A glutamate stands out on this target, sitting at the end of a strand just before a short loop that carries an aspartate and another glutamate. Beside this acidic patch, neighbouring strands offer a mix of polar and hydrophobic side chains. The target is a WH1 domain-containing protein from Spirurina, possibly just one domain of it, and the binder is a nanobody, numbered sequentially along its chain. All structures and binding outcomes here are computed estimates, and none has been measured.

Target: MLNASENEILYSLLGHDCISLAAGVVQLLRADPHNARVWTRAHVGVVSLVKDYPKRSYFLRLYEIFKNKFVWEQMLYKNFRVSSTATCPNLLTFEGDECMYGLNFSDREEAINFKAHLDKRFEQEQKTGRCN

Starting nanobody: QVQLVESGGGLVQAGGSLRLSCAASRRTFDNFAMAWFRQAPGKEREFVAKINYNGRFTTYGDSVKGRFTISRDNAEYLVYLQMDSLKPEDTAVYYCAASEGARYWTGPEYFDYWGQGTQVTVSS

Modelled complex:
Amino acid sequence: MLNASENEILYSLLGHDCISLAAGVVQLLRADPHNARVWTRAHVGVVSLVKDYPKRSYFLRLYEIFKNKFVWEQMLYKNFRVSSTATCPNLLTFEGDECMYGLNFSDREEAINFKAHLDKRFEQEQKTGRCN
Amino acid sequence: QVQLVESGGGLVQAGGSLRLSCAASRRTFDNFAMAWFRQAPGKEREFVAKINYNGRFTTYGDSVKGRFTISRDNAEYLVYLQMDSLKPEDTAVYYCAASEGARYWTGPEYFDYWGQGTQVTVSS
Repeated sequence: MLNASENEILYSLLGHDCISLAAGVVQLLRADPHNARVWTRAHVGVVSLVKDYPKRSYFLRLYEIFKNKFVWEQMLYKNFRVSSTATCPNLLTFEGDECMYGLNFSDREEAINFKAHLDKRFEQEQKTGRCN
Repeated sequence: QVQLVESGGGLVQAGGSLRLSCAASRRTFDNFAMAWFRQAPGKEREFVAKINYNGRFTTYGDSVKGRFTISRDNAEYLVYLQMDSLKPEDTAVYYCAASEGARYWTGPEYFDYWGQGTQVTVSS
């Protein structure tokens, strides 16, 4: 869990008109496009599920908060969802802009909460799409 | 609503060049991955090129890699396909397509919006 000081740095990095809905400490893993079994560690930092009001979209954004840097993002596309397994609930995987990505959370409760927010958004999106 | 309008097609000799343009509505500008597909008579629609919403990642079909370049001008709501070293096999109707957000997949089923197409004919 992020402490109060870490949350303050995160809120500063989010910027104007953006809201963090969930956050956690992760290793960002990238799959080799030619071999999905090979993972490379791209970044370590705080990932946030961000509602970006100017862009009218949700993002996953990764911050190296102790270096005061924004380092990576993924825009949530239609039907975006993450996968996990019961034996590895701290690893959330998804199809990203250039490859498969993995969010490898350091804290189990952060991983569970983060996935719950993503699943809730996905479920709400499915209900809205069905009410044509 | 998202509307896409292609232009720049025509007749060109083998070895020549063409530049296709796709004009997009403002709503597709900042949040969409953009792609070009093509369809020759009697064939299935083939992936040509894709560029992600901020222009940082591009992907090309094997048959056009090294000859074609996709780019975008987000200020003018335009996507381009520069086609160099054209071959008769490049003859097709070229379609602009858009998808909100991005995945690395390049199948046509991942694109929600399509233009009407523009004909490119490469003579030998």

That glutamate is the target's Glu95. In the starting model, the binder's CDR3 meets it and the adjoining loop with Arg103, Tyr104 and Trp105. From CDR2, Tyr53 lies against the target's Glu73 and Met75, and Phe57 against its Asp97 and Glu98, while Asn31 in CDR1 reaches the target's Lys55, Ser57 and Met75. This is our initial working design.

Against the target, the p.Tyr104Thr candidate is predicted to perform far worse than the working design. The binder's Tyr104 rests against the target's Glu95, Glu98, Cys99 and Met100, with a main-chain hydrogen bond to Gly96. With threonine, the model finds no reliable placement for the nanobody. A short, branched side chain probably cannot cover the surface that the ring does.

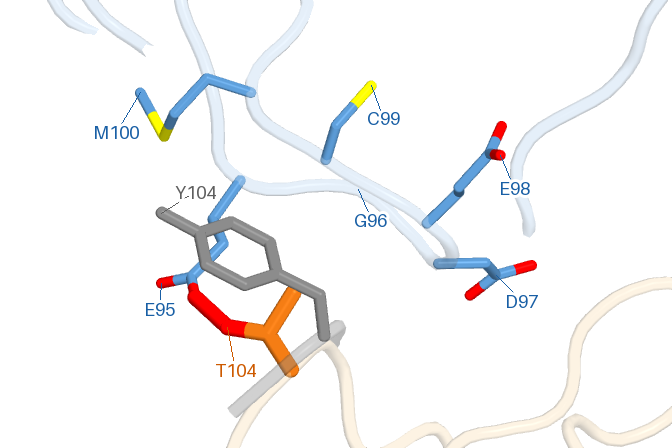
The p.Tyr104Thr mutation beside target residues Glu95 to Met100, with the old side chain gray, the new one orange and the target blue. Dashes in these pictures mark polar contacts in a single prediction; some don't hold up in repeat predictions, and the text doesn't count them.

With p.Gly101Asn in CDR3, the prediction is better binding. Glycine only grazes the target's Met75 and Tyr77, whereas asparagine settles against Tyr77. The pose shifts too: the binder's Asn52 and Tyr53 meet target Asp97, and its Asn54 hydrogen-bonds to Glu73. In exchange, binder Ala102 loses target Gln74 and Asp97, and binder Asn31 lets go of the target's Lys55 backbone. The benefit may lie partly in this reseating, and the mutation is kept.

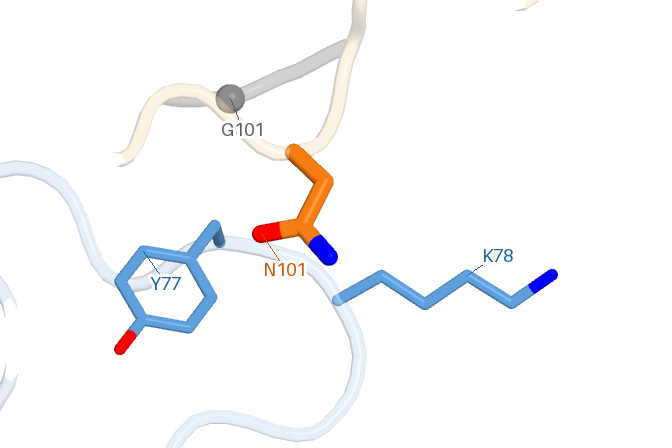
The p.Gly101Asn mutation near target Tyr77 and Lys78, with the old binder laid onto the new pose.

The calculation places p.Phe57Lys below the working design. Lysine looks a natural partner for the target's acidic loop, but it only touches Glu98 and makes no salt bridge. Both position 57 and the binder's Tyr53 lose target Asp97, and a restored bond from binder Asn31 to the target's Lys55 backbone apparently cannot compensate.

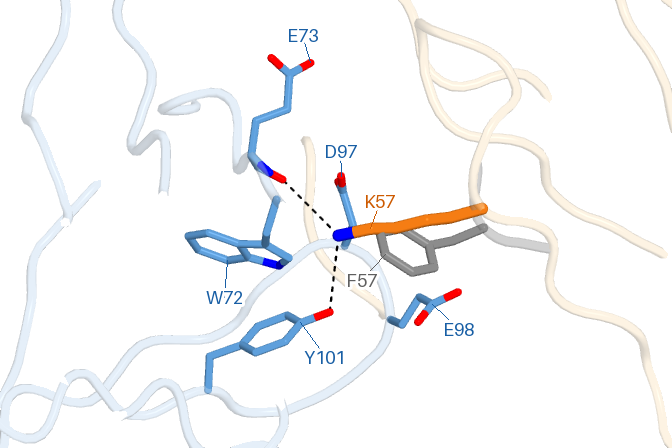
The p.Phe57Lys mutation with target Trp72, Glu73, Asp97, Glu98 and Tyr101.

It would seem that p.Asn31Arg with p.Tyr104Phe leaves predicted affinity higher. The binder's longer Arg31 keeps the contact with target Met75 and adds hydrogen bonds to the target's Ser57 and Arg56 backbone. Phenylalanine at 104 retains all of tyrosine's contacts, so the hydroxyl looks dispensable. The new bonds are a plausible source of the gain, though the mutations cannot be credited separately. Both join the working design.

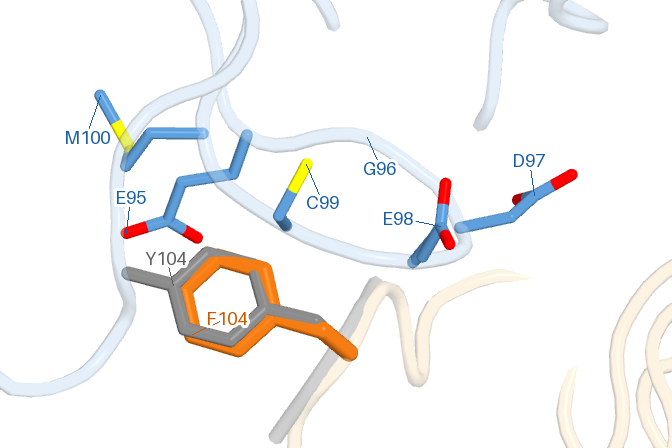
The p.Tyr104Phe mutation against target residues Glu95 to Met100.

The candidate combining p.Tyr53Phe and p.Phe104Trp is expected to perform far worse. Without its hydroxyl, binder residue 53 loses hydrogen bonds to the target's Glu73 and Met75 backbone, along with its Asp97 contact. The bulkier Trp104 no longer reaches target Glu95 or Met100, and the binder's Trp105 loses its bond to Glu95. Binder Ala102 picks up target Tyr77 and Asp97, but either mutation could account for the decline.

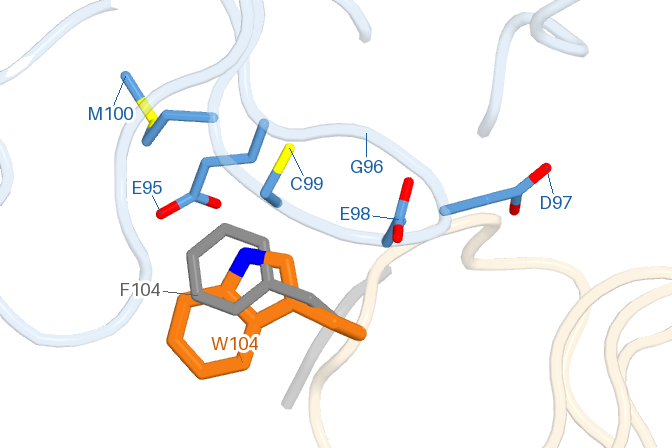
The p.Phe104Trp mutation against target residues Glu95 to Met100.

For p.Arg103Tyr with p.Phe104Gly, modelled binding is much weaker. The pair removes the binder's salt bridge to target Glu95 and the ring lying along the adjoining loop, and no trustworthy complex emerges. Losing the ring echoes the threonine result, although blame cannot be divided here.

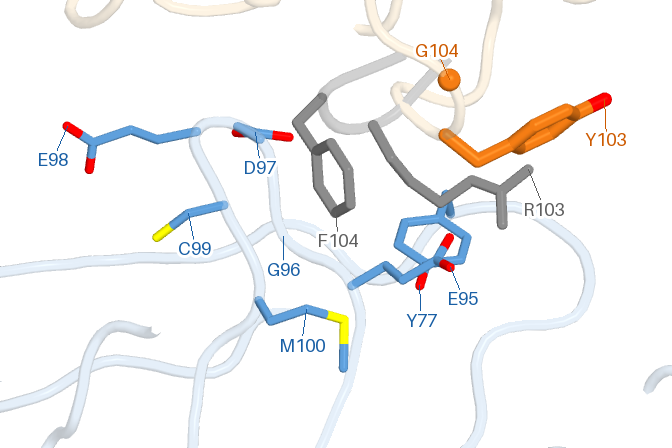
The p.Arg103Tyr and p.Phe104Gly variant laid onto the earlier design's pose, with target Tyr77 and Glu95 to Met100.

Computation puts p.Tyr53Ser far below the working design. The binder's Tyr53 spans the target's Phe59, Glu73, Met75 and Asp97, hydrogen-bonding to Glu73 and the Met75 backbone. With serine, the nanobody cannot be placed with confidence. It retains a hydroxyl, but presumably lacks both the reach to deliver it and the ring's broad surface.

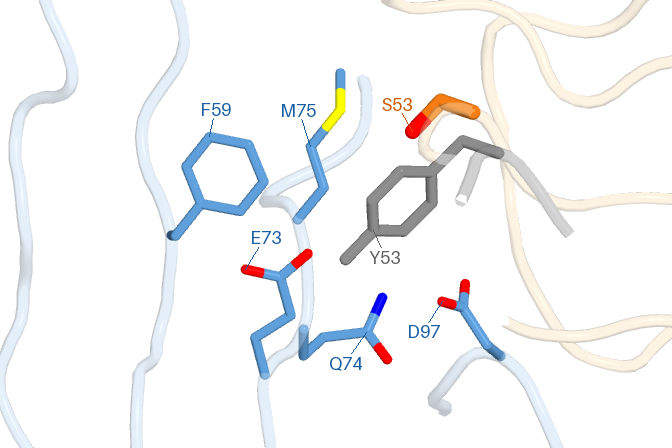
The p.Tyr53Ser mutation with target Phe59, Glu73, Gln74, Met75 and Asp97.

It appears that p.Arg103Pro leaves computed affinity much lower. Proline still touches target Tyr77 and picks up Asp97, but the salt bridge to Glu95 is gone. The binder's Tyr53 also loses its bond to the target's Met75 backbone, while its Glu100 gains a main-chain bond to Lys78. The missing charge pair probably matters, though proline may also distort CDR3.

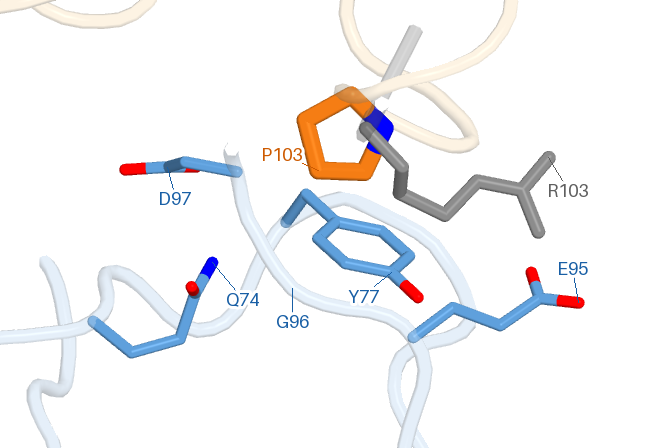
The p.Arg103Pro mutation with target Gln74, Tyr77, Glu95, Gly96 and Asp97.

Against the target, p.Phe57Asp is predicted to fare far worse than the working design. It replaces the binder's ring with a carboxylate next to the target's Asp97 and Glu98, and the model settles on no dependable arrangement. Charge repulsion likely compounds the loss of aromatic surface.

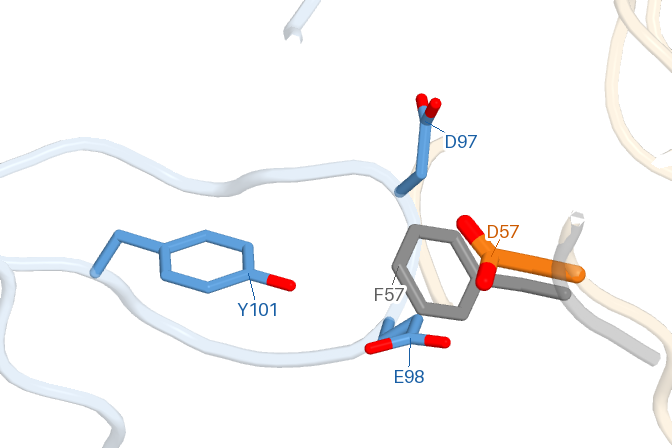
The p.Phe57Asp mutation near target Asp97, Glu98 and Tyr101.

With p.Trp105Tyr, the nanobody is expected to bind better. Like tryptophan, tyrosine leans on target Glu95 and hydrogen-bonds to it, while the binder's Phe57 slips off target Asp97. These contacts do not explain the improvement, though a hydroxyl might meet the carboxylate at a better angle than an indole nitrogen does. Tyr105 is carried forward.

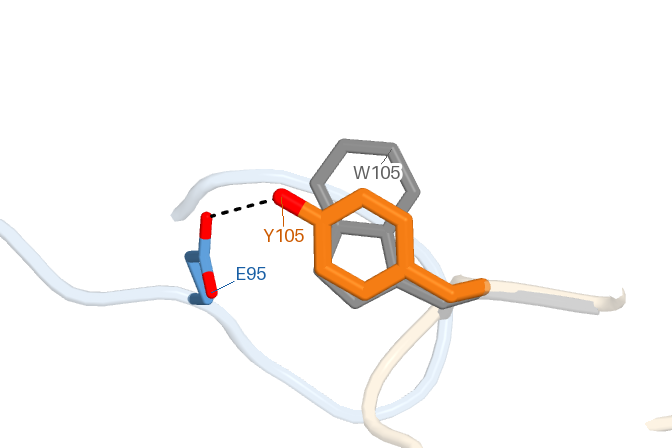
The p.Trp105Tyr mutation beside target Glu95.

The prediction for p.Phe57Tyr with p.Asn101Glu places it about level with the working design. The binder's Tyr57 touches target Asp97 as well as Glu98. Its Glu101 leaves target Tyr77 for Lys78 and Asn79, hydrogen-bonding to the latter. The changes could each be neutral or could cancel, and neither is adopted from this candidate.

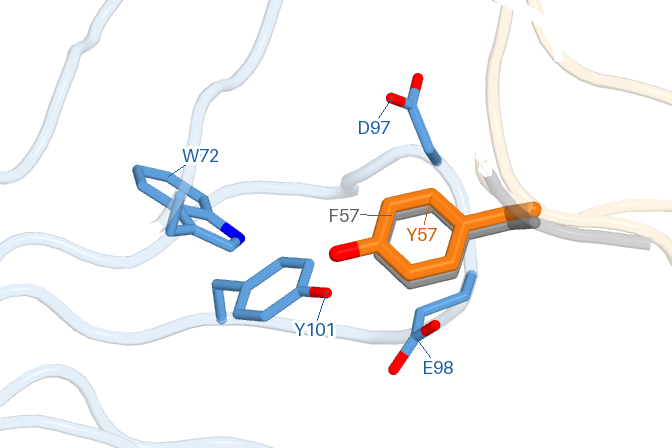
The p.Phe57Tyr mutation with target Trp72, Asp97, Glu98 and Tyr101.

Reverting with p.Asn101Gly seems to leave predicted affinity far lower. Where the binder's asparagine sits against target Tyr77, glycine hardly makes contact. This agrees with the earlier gain at this position: a side chain probably helps by filling the space and perhaps by steadying CDR3.

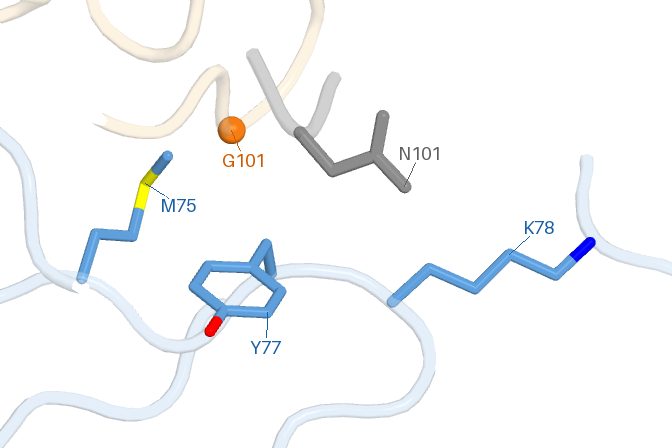
The p.Asn101Gly mutation near target Met75, Tyr77 and Lys78.

The candidate carrying p.Phe57Arg and p.Glu100Gln performs far worse in the model. The binder's Arg57 does form a salt bridge with target Glu98, but its Tyr53 loses Asp97, as happened with lysine. Binder residue 100 only brushes the target before and after. Its lost charge may contribute, yet the results at 57 together suggest that a ring suits this spot better than either charge.

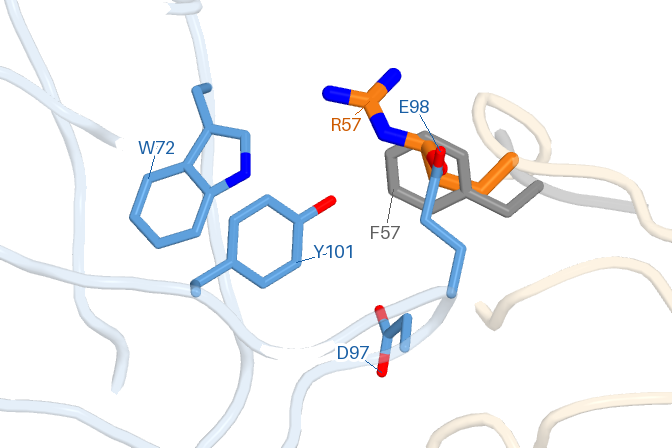
The p.Phe57Arg mutation with target Trp72, Asp97, Glu98 and Tyr101.

For p.Arg31Lys with p.Tyr105Phe, the forecast is much poorer binding. The binder's Lys31 keeps the hydrogen bonds to the target's Ser57 and Arg56 backbone. It gives up side-chain contact with that arginine, which also removes a close approach of like charges. Phe105 still touches target Glu95 but cannot hydrogen-bond to it. That lost bond is the likelier cause, although the pair does not isolate it.

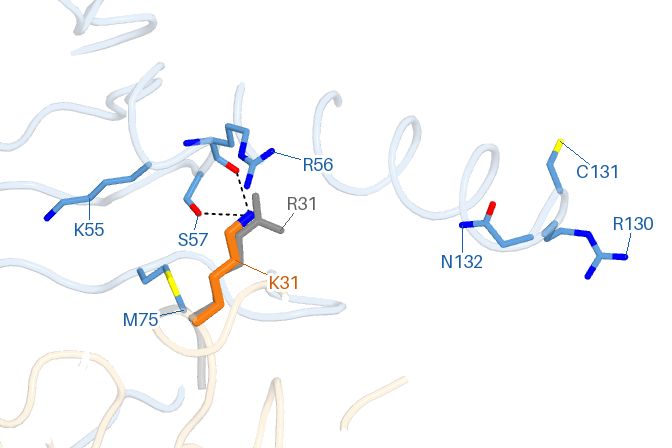
The p.Arg31Lys mutation with target residues including Lys55, Arg56, Ser57 and Met75.

The calculation ranks p.Asp30Ser with p.Phe57Tyr above the working design. In CDR1, Asp30 only skims target Met75, and serine makes no lasting contact. Tyr57 rests on target Glu98 just as phenylalanine does. Elsewhere, the binder's own Arg56 gains a hydrogen bond to the target's Val71 backbone, and binder Arg31 no longer crowds the charge of target Arg56. The benefit may be indirect and cannot be assigned to either mutation. Both are kept.

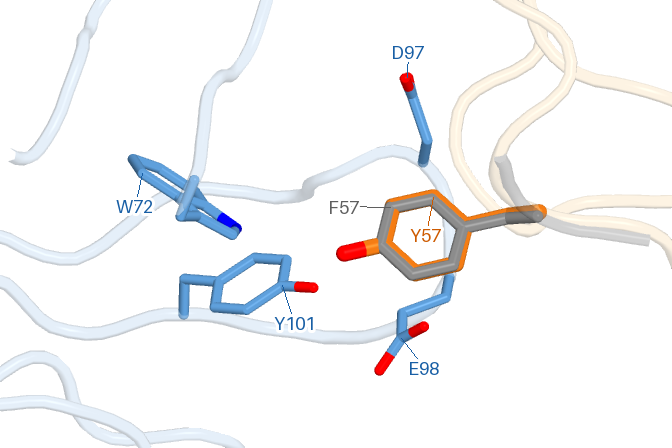
The p.Phe57Tyr mutation beside target Trp72, Asp97, Glu98 and Tyr101.

This candidate is the best overall, with a confidently modelled interface and predicted binding far better than at the start. It carries p.Asp30Ser, p.Asn31Arg, p.Phe57Tyr, p.Gly101Asn, p.Tyr104Phe and p.Trp105Tyr.

Final nanobody: QVQLVESGGGLVQAGGSLRLSCAASRRTFSRFAMAWFRQAPGKEREFVAKINYNGRYTTYGDSVKGRFTISRDNAEYLVYLQMDSLKPEDTAVYYCAASENARFYTGPEYFDYWGQGTQVTVSS

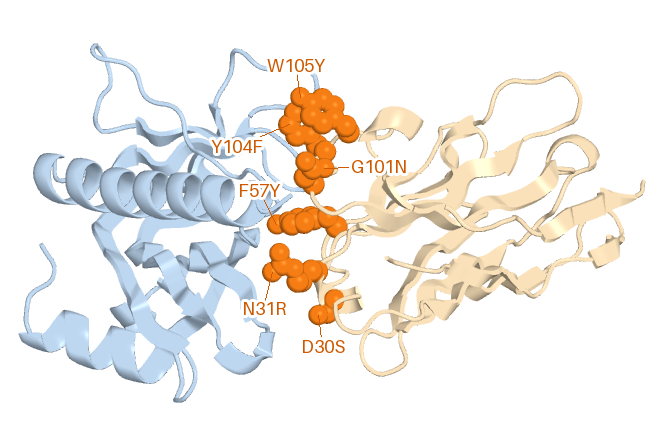
The whole final complex, with the target pale blue, the binder pale orange and side chains that differ from the start as orange spheres.

What the predictions favor is a CDR3 built around the target's Glu95: arginine at binder position 103 for the salt bridge, a phenylalanine-sized ring at 104 along the loop, and a hydrogen-bonding aromatic at 105, preferably tyrosine. Binder position 101 wants a side chain such as asparagine near target Tyr77 and Lys78. In CDR2, the models favor tyrosine at 53, with its ring and hydroxyl engaging target Glu73 and Met75, and phenylalanine or tyrosine at 57 against Glu98. Arginine at binder position 31 suits the target's Ser57 and Arg56 backbone, though it is never tested alone.

The predictions argue against small residues at binder positions 53 and 104, glycine at 101 and proline at 103. Less certainly, they disfavor tryptophan at 104 and removing the hydroxyl at 53 or 105. They also discourage either charge at 57: acidic as this patch is, it appears to want aromatic cover and a well-placed arginine more than additional positive charge.